# Fitting a minibinder to heat shock protein 15

The binder covered a surface of Pseudomonadota heat shock protein 15 made of loops, short stretches of strand and helices. Arginines and lysines were plentiful there, interspersed with aromatic and other hydrophobic side chains.

The target sequence: MEKNDGVRLDRWLWSARFFKTRQNAADAVRSGRVLINEQRTKPAKTVRTGDKLQIRKAAFRYLIEVTVLTEKRVGPAIAASLYRESDESLQARRTLQEQMKAQRSSTRIQKGRPSKRDRRLIERLHGRGH

The starting minibinder, 84 residues long: DKALEELFDLIIAMLLGELDADTKEELVKFFVKKGYSKKEAEFLWDVGVKLEKDDDFFYKVYEIWLESKDRQERMDRMYDAYNQ

Backbone model:
């Protein structure tokens, strides 16, 4: 009845392992780090299958479609089955990870402060994390 | 340097919910198995919790990773950043 009609967004985010606690999930929704169907919303928003979520975790971003509703927190393998992530979303996230690792290698360990280039990368990551 | 690279990968996996450990106790055991002391592992849990709610802290952790000379400096600087 109520379960088949939807689950609270903050509960679902926690169940799907996007956040370690329900409070962190609620905070992310309130701060606009989670969008539903491209709009800001409230933690208590009811999520239904087919809803599209944009979830930002620091510099990383997920673009997903909700496929299974649950109110229980599941393990990592099961969590991935609760949603469908677009290939573009997955690729962008993995490319960012590779870029961050490549920046470390190309910069090499040097004495002193980060270079001007490193600070600009950090600034771009912060601004693009929306 | 290998341990340094692995730590950043582990921090990202922790942030993205990809580690198979849900509780502080489980995550501490995970890091201890990776060779961290219990104190270091407990701190890394605290880092993971803060990363989920504080974007500025994430960018500071990334900056520390870019600048670190060795494991001890990395942990020391993260402690300082965490406690500010």
């Amino acid at each position: 009845m109520e379960k088949n009609d939807g689950v609270r967004l903050d509960r679902w985010l926690w169940s799907a392992r996007f956040f370690k606690t329900r409070q962190n999930a609620a905070d992310a929704v309130r701060s606009g780090r989670v969008l539903i169907n491209e709009q800001r919303t409230k933690p208590a928003k009811t999520v239904r299958t087919g809803d599209k979520l944009q979830i930002r975790k620091a510099a990383f971003r997920y673009l997903i479609e909700v496929t299974v509703l649950t109110e229980k927190r599941v393990g990592p393998a099961i969590a991935a089955s609760l949603y469908r992530e677009s290939d573009e979303s997955l690729q962008a996230r993995r490319t960012l990870q590779e870029q961050m690792k490549a920046q470390r290698s190309s910069t090499r360990i040097q004495k002193g402060r980060p270079s001007k280039r490193d600070r600009r990368l950090i600034e771009r990551l912060h601004g693009r994390g929306h | 340097d290998k341990a340094l690279e692995e730590l950043f990968d582990l921090i990202i996996a922790m942030l993205l919910g990809e580690l198979d450990a849900d509780t502080k106790e489980e995550l501490v055991k995970f890091f201890v198995k990776k060779g961290y002391s219990k104190k270091e592992a407990e701190f890394l849990w605290d880092v993971g919790v803060k990363l989920e709610k504080d974007d500025d802290f994430f960018y500071k952790v990334y900056e520390i990773w870019l600048e670190s000379k060795d494991r001890q400096e990395r942990m020391d600087r993260m402690y300082d950043a965490y406690n500010q």

Every structure and binding outcome described here was computed, and none was measured. Each mutant was made from, and compared with, the best design up to that point, called the parent sequence.

## K2E/E5D/Q72K

The binder's Lys2, Glu5 and Gln72 had no steady contact with the target. Together, the swaps were predicted to strengthen binding, and the mutant became the parent sequence. Asp5 formed a salt bridge with target Arg108, while the other two remained uninvolved. That bridge may have helped, but no swap was tested alone.

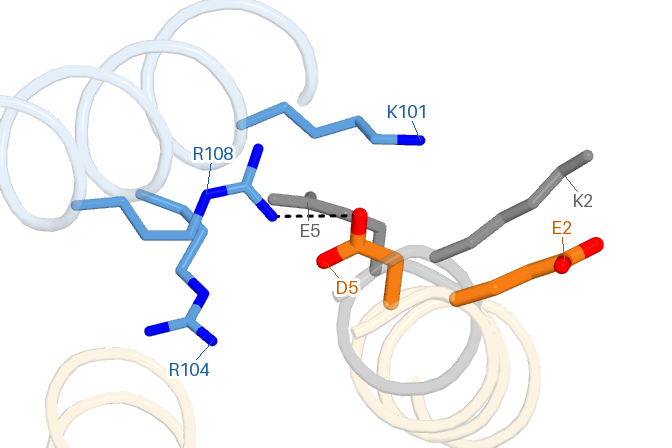
E5D and K2E with target Lys101, Arg104 and Arg108, showing old side chains in gray, new ones in orange and target residues in blue. Only one of the repeated predictions is pictured each time, with dashes for its possible hydrogen bonds; the discussion ignores those that don't recur across predictions.

## L15D

Binder Leu15 packed against target Lys57 and Phe60, and made a backbone hydrogen bond to Lys57. Aspartate was predicted to weaken binding severely. No reliable complex emerged, probably because a short, charged side chain could not replace leucine against an aromatic ring.

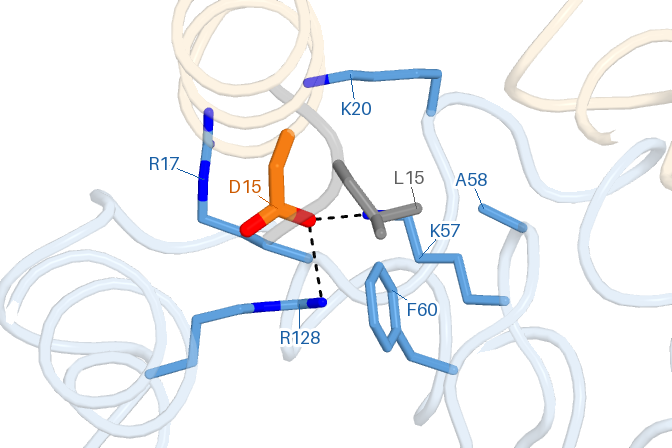
L15D with target Lys57, Ala58 and Phe60.

## E52K/D55K/L66N

Binder Glu52 lay against target Phe19, Lys20 and Asn24, hydrogen-bonding to Lys20, Asn24 and Arg33. Binder Asp55 paired with target Arg56, and Leu66 rested on target Gln103 and Arg104. The combination was predicted to impair binding greatly, leaving no trustworthy arrangement. Reversing two charges beside basic residues was a plausible cause, as was losing the leucine.

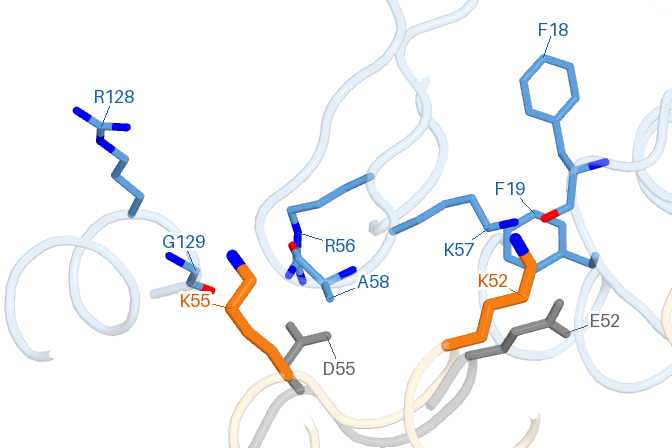
E52K and D55K, overlaid on the parent's pose, with target Phe19, Arg56 and Lys57.

## E52P

This swap changed binder Glu52 alone, amid its contacts with target Phe19, Lys20, Asn24 and Arg33. Binding was predicted to weaken sharply. Proline touched target Phe19 and Lys57 and kept the backbone bond to Arg33, but lost the bonds to Lys20 and Asn24. Binder Met14 also lost its backbone bond to target Lys20. Besides removing polar contacts, proline may have strained the third helix.

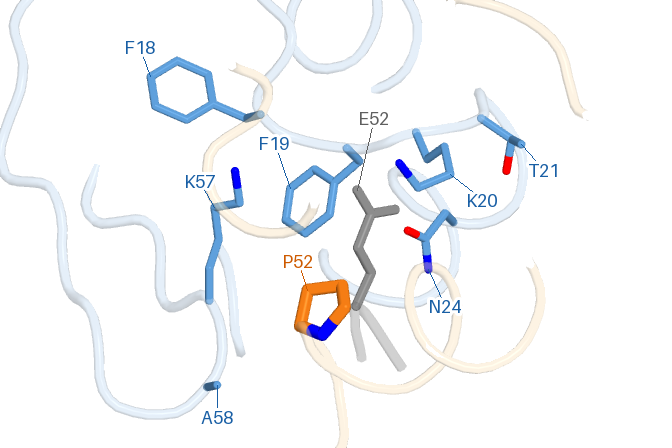
E52P with target Phe19, Lys20, Asn24 and Lys57.

## I12V/E18Q/A21E

Binder Ile12 packed on target Phe60, while Glu18 and Ala21 only grazed target Pro76 and Arg17, respectively. The swaps were predicted to impair binding heavily, and the mutant could not be placed with confidence. Valine may have been too short to cover Phe60, though either loop swap could have contributed.

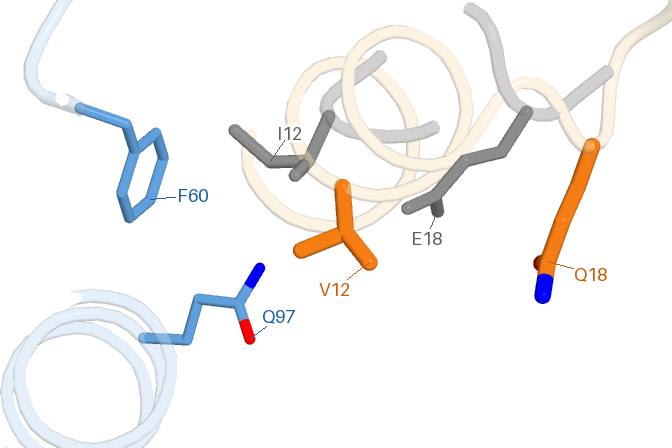
I12V and E18Q with target Phe60 and Gln97.

## K53Q

Binder Lys53 leaned on target Asn24. Glutamine was predicted to leave binding about the same, so the parent sequence stayed. Gln53 added a hydrogen bond to that asparagine, while binder Asp5 lost its bridge to target Arg108, perhaps offsetting the gain.

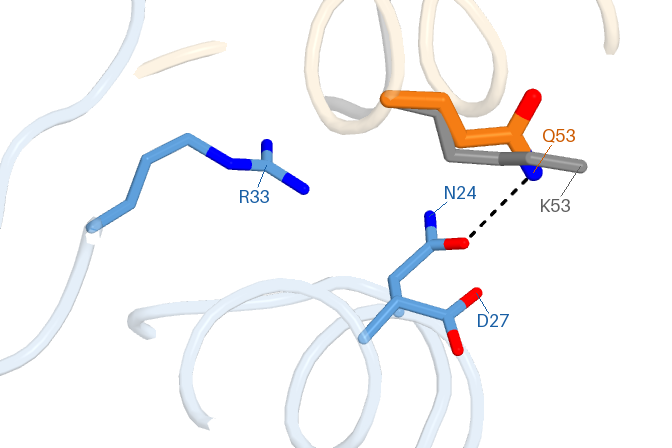
K53Q with target Asn24, Asp27 and Arg33.

## D9E/L16Y/Y62T

Binder Asp9 formed a salt bridge with target Lys101, and Leu16 packed on the target's Phe60 and Tyr62. The binder's own Tyr62 contacted target Met100 and Ile122. This mutant was predicted to weaken binding drastically and yielded no dependable complex. Crowding at binder position 16 or lost packing at 62 could have been responsible, but the effects were not separated.

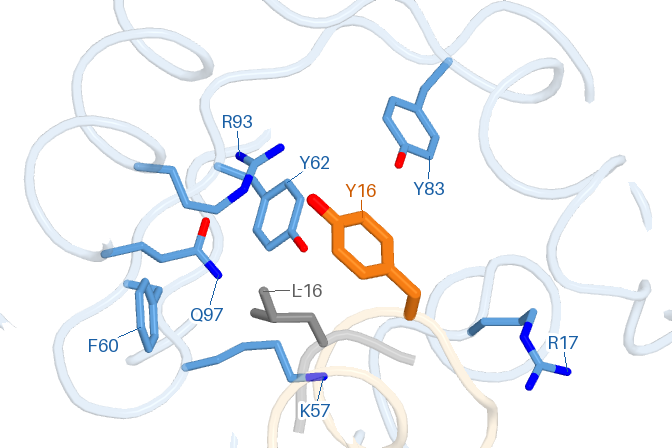
L16Y, overlaid on the parent's pose, with target Phe60, Tyr62 and Arg93.

## V49F

Binder Val49 made a backbone hydrogen bond to target Asn24. Phenylalanine was predicted to improve binding and was carried forward. Its ring packed on target Lys20, a contact that binder Trp45 gave up, and the Asp5 bridge to target Arg108 also lapsed. Lysine has a long hydrocarbon stem, which the ring probably covered well.

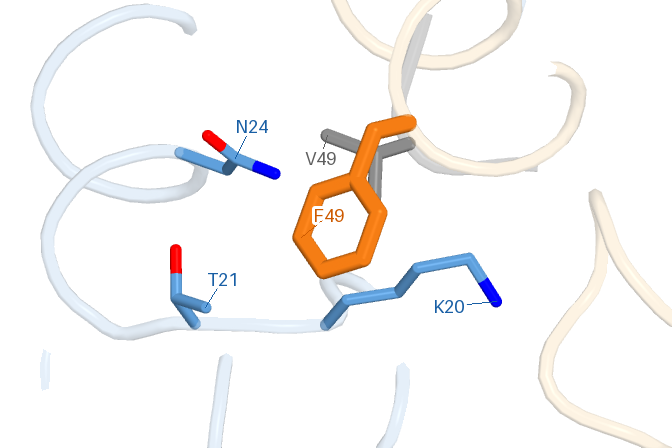
V49F with target Lys20, Thr21 and Asn24.

## F49T

The binder's new Phe49, resting on target Lys20, was next exchanged for threonine. This was predicted to weaken binding, and phenylalanine stayed. Thr49 hydrogen-bonded to the lysine, and binder Trp45 returned to it. A small polar residue apparently offered less than a broad nonpolar face.

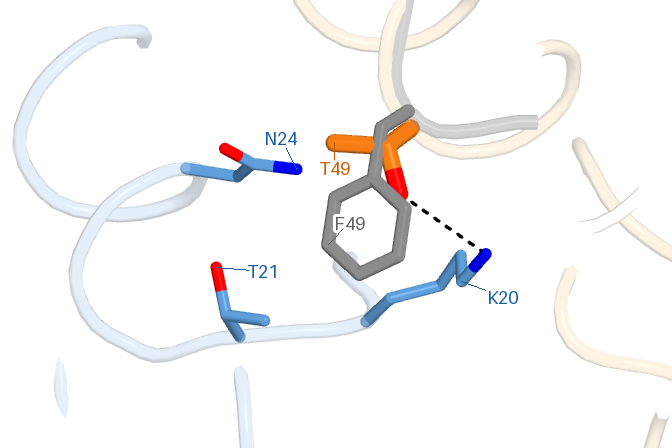
F49T with target Lys20, Thr21 and Asn24.

## R74L

Binder Arg74, in the fifth helix, sat close to target Arg104. Leucine was predicted to strengthen binding, giving a new parent sequence. Leu74 made no lasting target contact, so relief of repulsion between positive charges was the likely reason. Nearby contacts shifted too: binder Leu66 and Glu67 reached target Pro114, and Tyr59 moved from target Leu125 to Ile122.

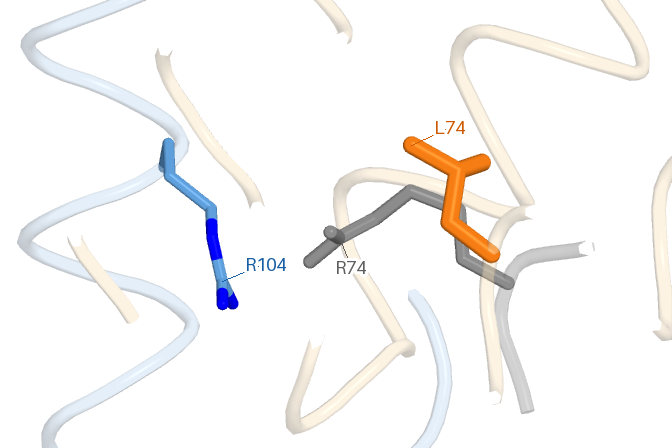
R74L with target Arg104.

## A21Y

Ala21, in a binder loop, brushed target Arg17. With tyrosine, predicted binding was essentially unchanged, and the swap was not kept. Tyr21 made a backbone hydrogen bond to that arginine, but its ring found no packing partner on the target.

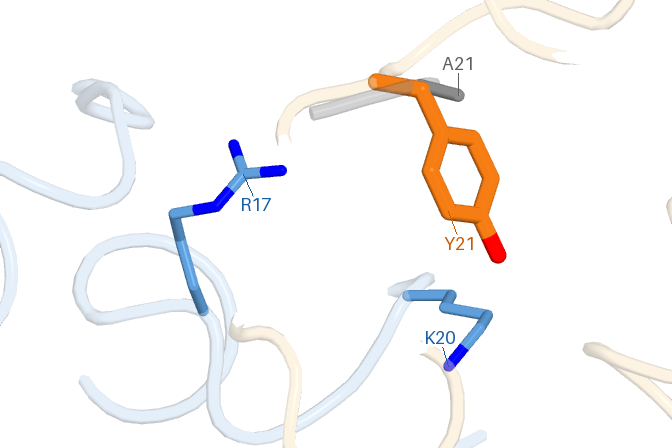
A21Y with target Arg17 and Lys20.

## L66I

Binder Leu66 touched target Gln103, Arg104, Pro114 and Asp118. Isoleucine was predicted neither to improve nor to impair binding, so leucine remained. Ile66 held on to target Arg104 and Pro114 and traded the others for Thr107, suggesting that either hydrophobic shape fitted.

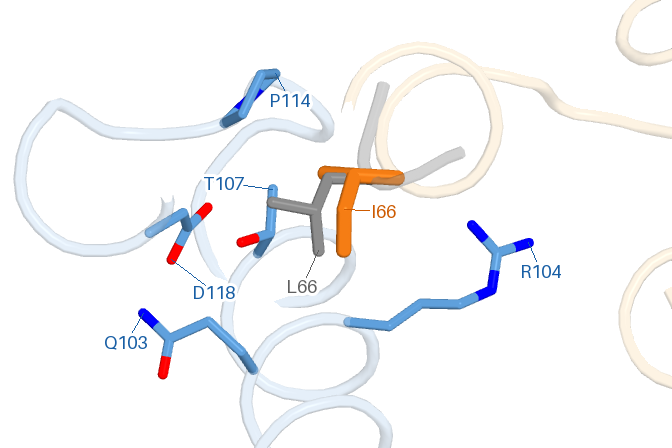
L66I with target Gln103, Arg104, Thr107, Pro114 and Asp118.

## W65Y

Binder Trp65 lay against target Met100 and Arg104. The swap made little difference to predicted binding and was set aside. Tyr65 packed on target Lys101 and Arg104, with a backbone bond to the latter, so a smaller aromatic ring seemed sufficient.

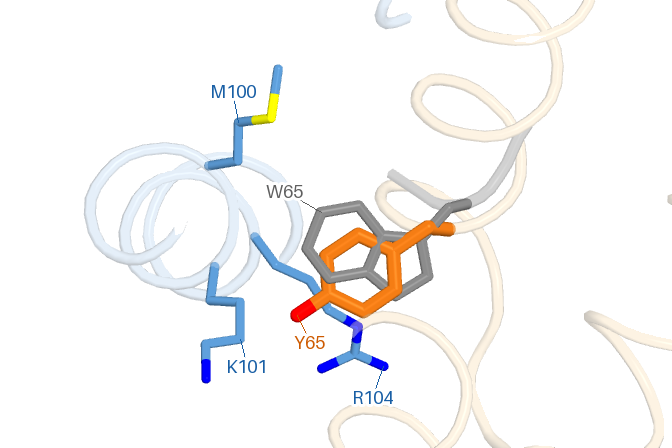
W65Y with target Met100, Lys101 and Arg104.

## E18Y/F49Y/E52Q

Binder Glu18 skimmed target Pro76, and Phe49 packed on target Lys20 and Thr21. Binder Glu52 now added a salt bridge with target Lys57 to its earlier contacts. The three swaps were predicted to impair binding markedly. Tyr18 had no steady contact, Tyr49 kept only Lys20, and Gln52 lost Lys57 and Asn24. Binder backbone bonds from Met14 to target Lys20, and from Gly17 and Leu19 to target Arg17, also disappeared. Neutralizing Glu52 was a plausible cause, though not an isolated one.

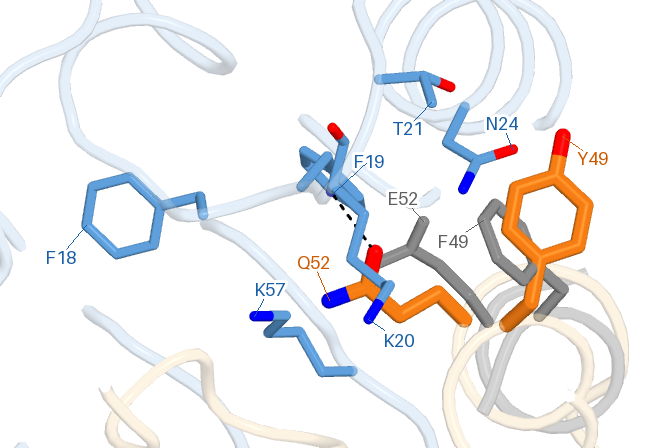
E52Q and F49Y with target Lys20, Thr21, Asn24 and Lys57.

## Y62L

The binder's Tyr62 packed on target Met100 and Ile122. Leucine was predicted to leave binding much as it was and was not adopted. It kept both partners, suggesting that hydrophobic bulk mattered more here than the ring or hydroxyl.

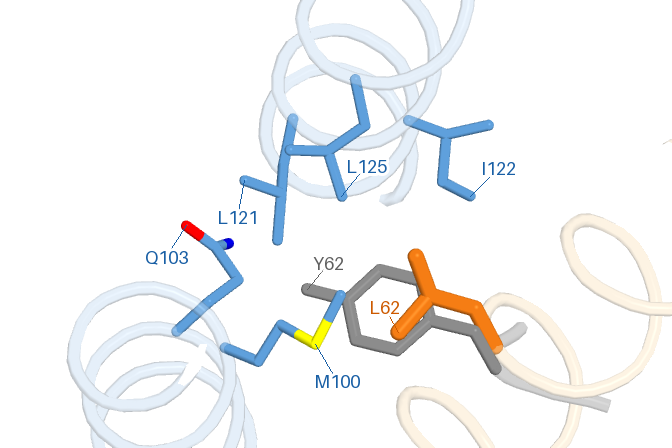
Y62L with target Met100, Ile122 and Leu125.

## E67A

Binder Glu67 rested against target Arg113 and Pro114. Predicted binding held steady with alanine, and the parent sequence was retained. Ala67 still touched the proline. The glutamate had formed no salt bridge, which may explain why it was dispensable.

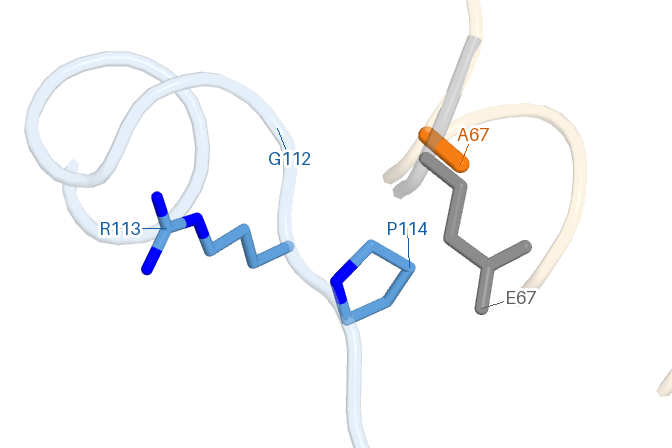
E67A with target Arg113 and Pro114.

## K69E

Lys69, in a binder loop, had no consistent target partner. Reversing its charge had no clear effect on predicted binding, so lysine stayed. Glu69 only just reached target Arg108, probably too loosely to help, while binder Asp9 lost its bridge to target Lys101.

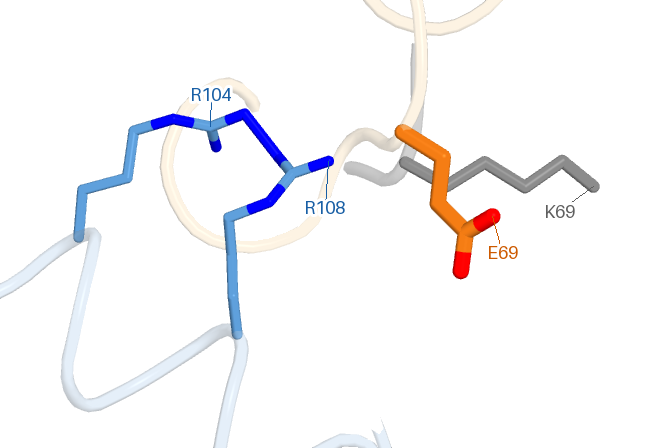
K69E with target Arg104 and Arg108.

## E52H

Binder Glu52 was again replaced amid its contacts with target Phe19, Lys20, Asn24, Arg33 and Lys57. Histidine was predicted to weaken binding and was not kept. It preserved the packing and the backbone bond to Arg33, but not the salt bridge or the other hydrogen bonds. As with proline, binder Met14 lost its bond to target Lys20. Filling the space apparently could not replace the carboxylate.

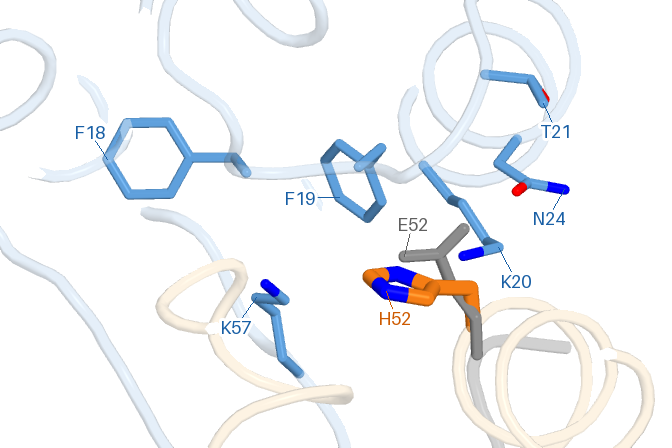
E52H with target Phe19, Lys20, Asn24 and Lys57.

## The resulting design

The best design carried K2E/E5D/V49F/Q72K/R74L. It was predicted to bind far more strongly than the start, with a confidently modelled interface.

Its sequence: DEALDELFDLIIAMLLGELDADTKEELVKFFVKKGYSKKEAEFLWDVGFKLEKDDDFFYKVYEIWLESKDRKELMDRMYDAYNQ

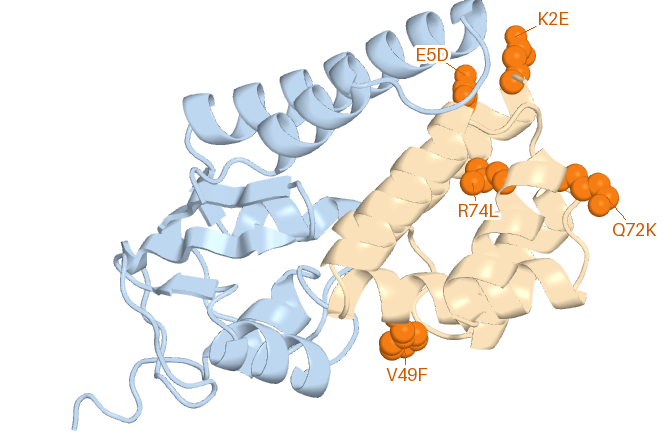
The final complex, with the target in pale blue, the binder in pale orange and side chains that differ from the start as orange spheres.

## What this target wants from a binder

The predictions favored a hydrophobic center, with binder Ile12, Leu15, Leu16 and Phe58 around target Phe60. Leu15 had the clearest support, since the others were changed only in combination or not at all. Toward target Met100, Arg104 and Ile122, binder positions 62, 65 and 66 carried bulky side chains but tolerated similar substitutes.

Beside target Lys20, the models preferred phenylalanine at binder position 49 and glutamate at 52, where every replacement tried, alone or in combination, was predicted to impair binding. Around the rim, binder Asp1, Asp5, Asp9, Asp22 and Asp55 paired with target arginines and lysines, although a new acid at position 69 brought no benefit.

The predictions argued against a charge at binder position 15, a small polar residue at 49, loss of the carboxylate at 52, and a positive side chain facing target Arg104, even from a position that made no direct contact.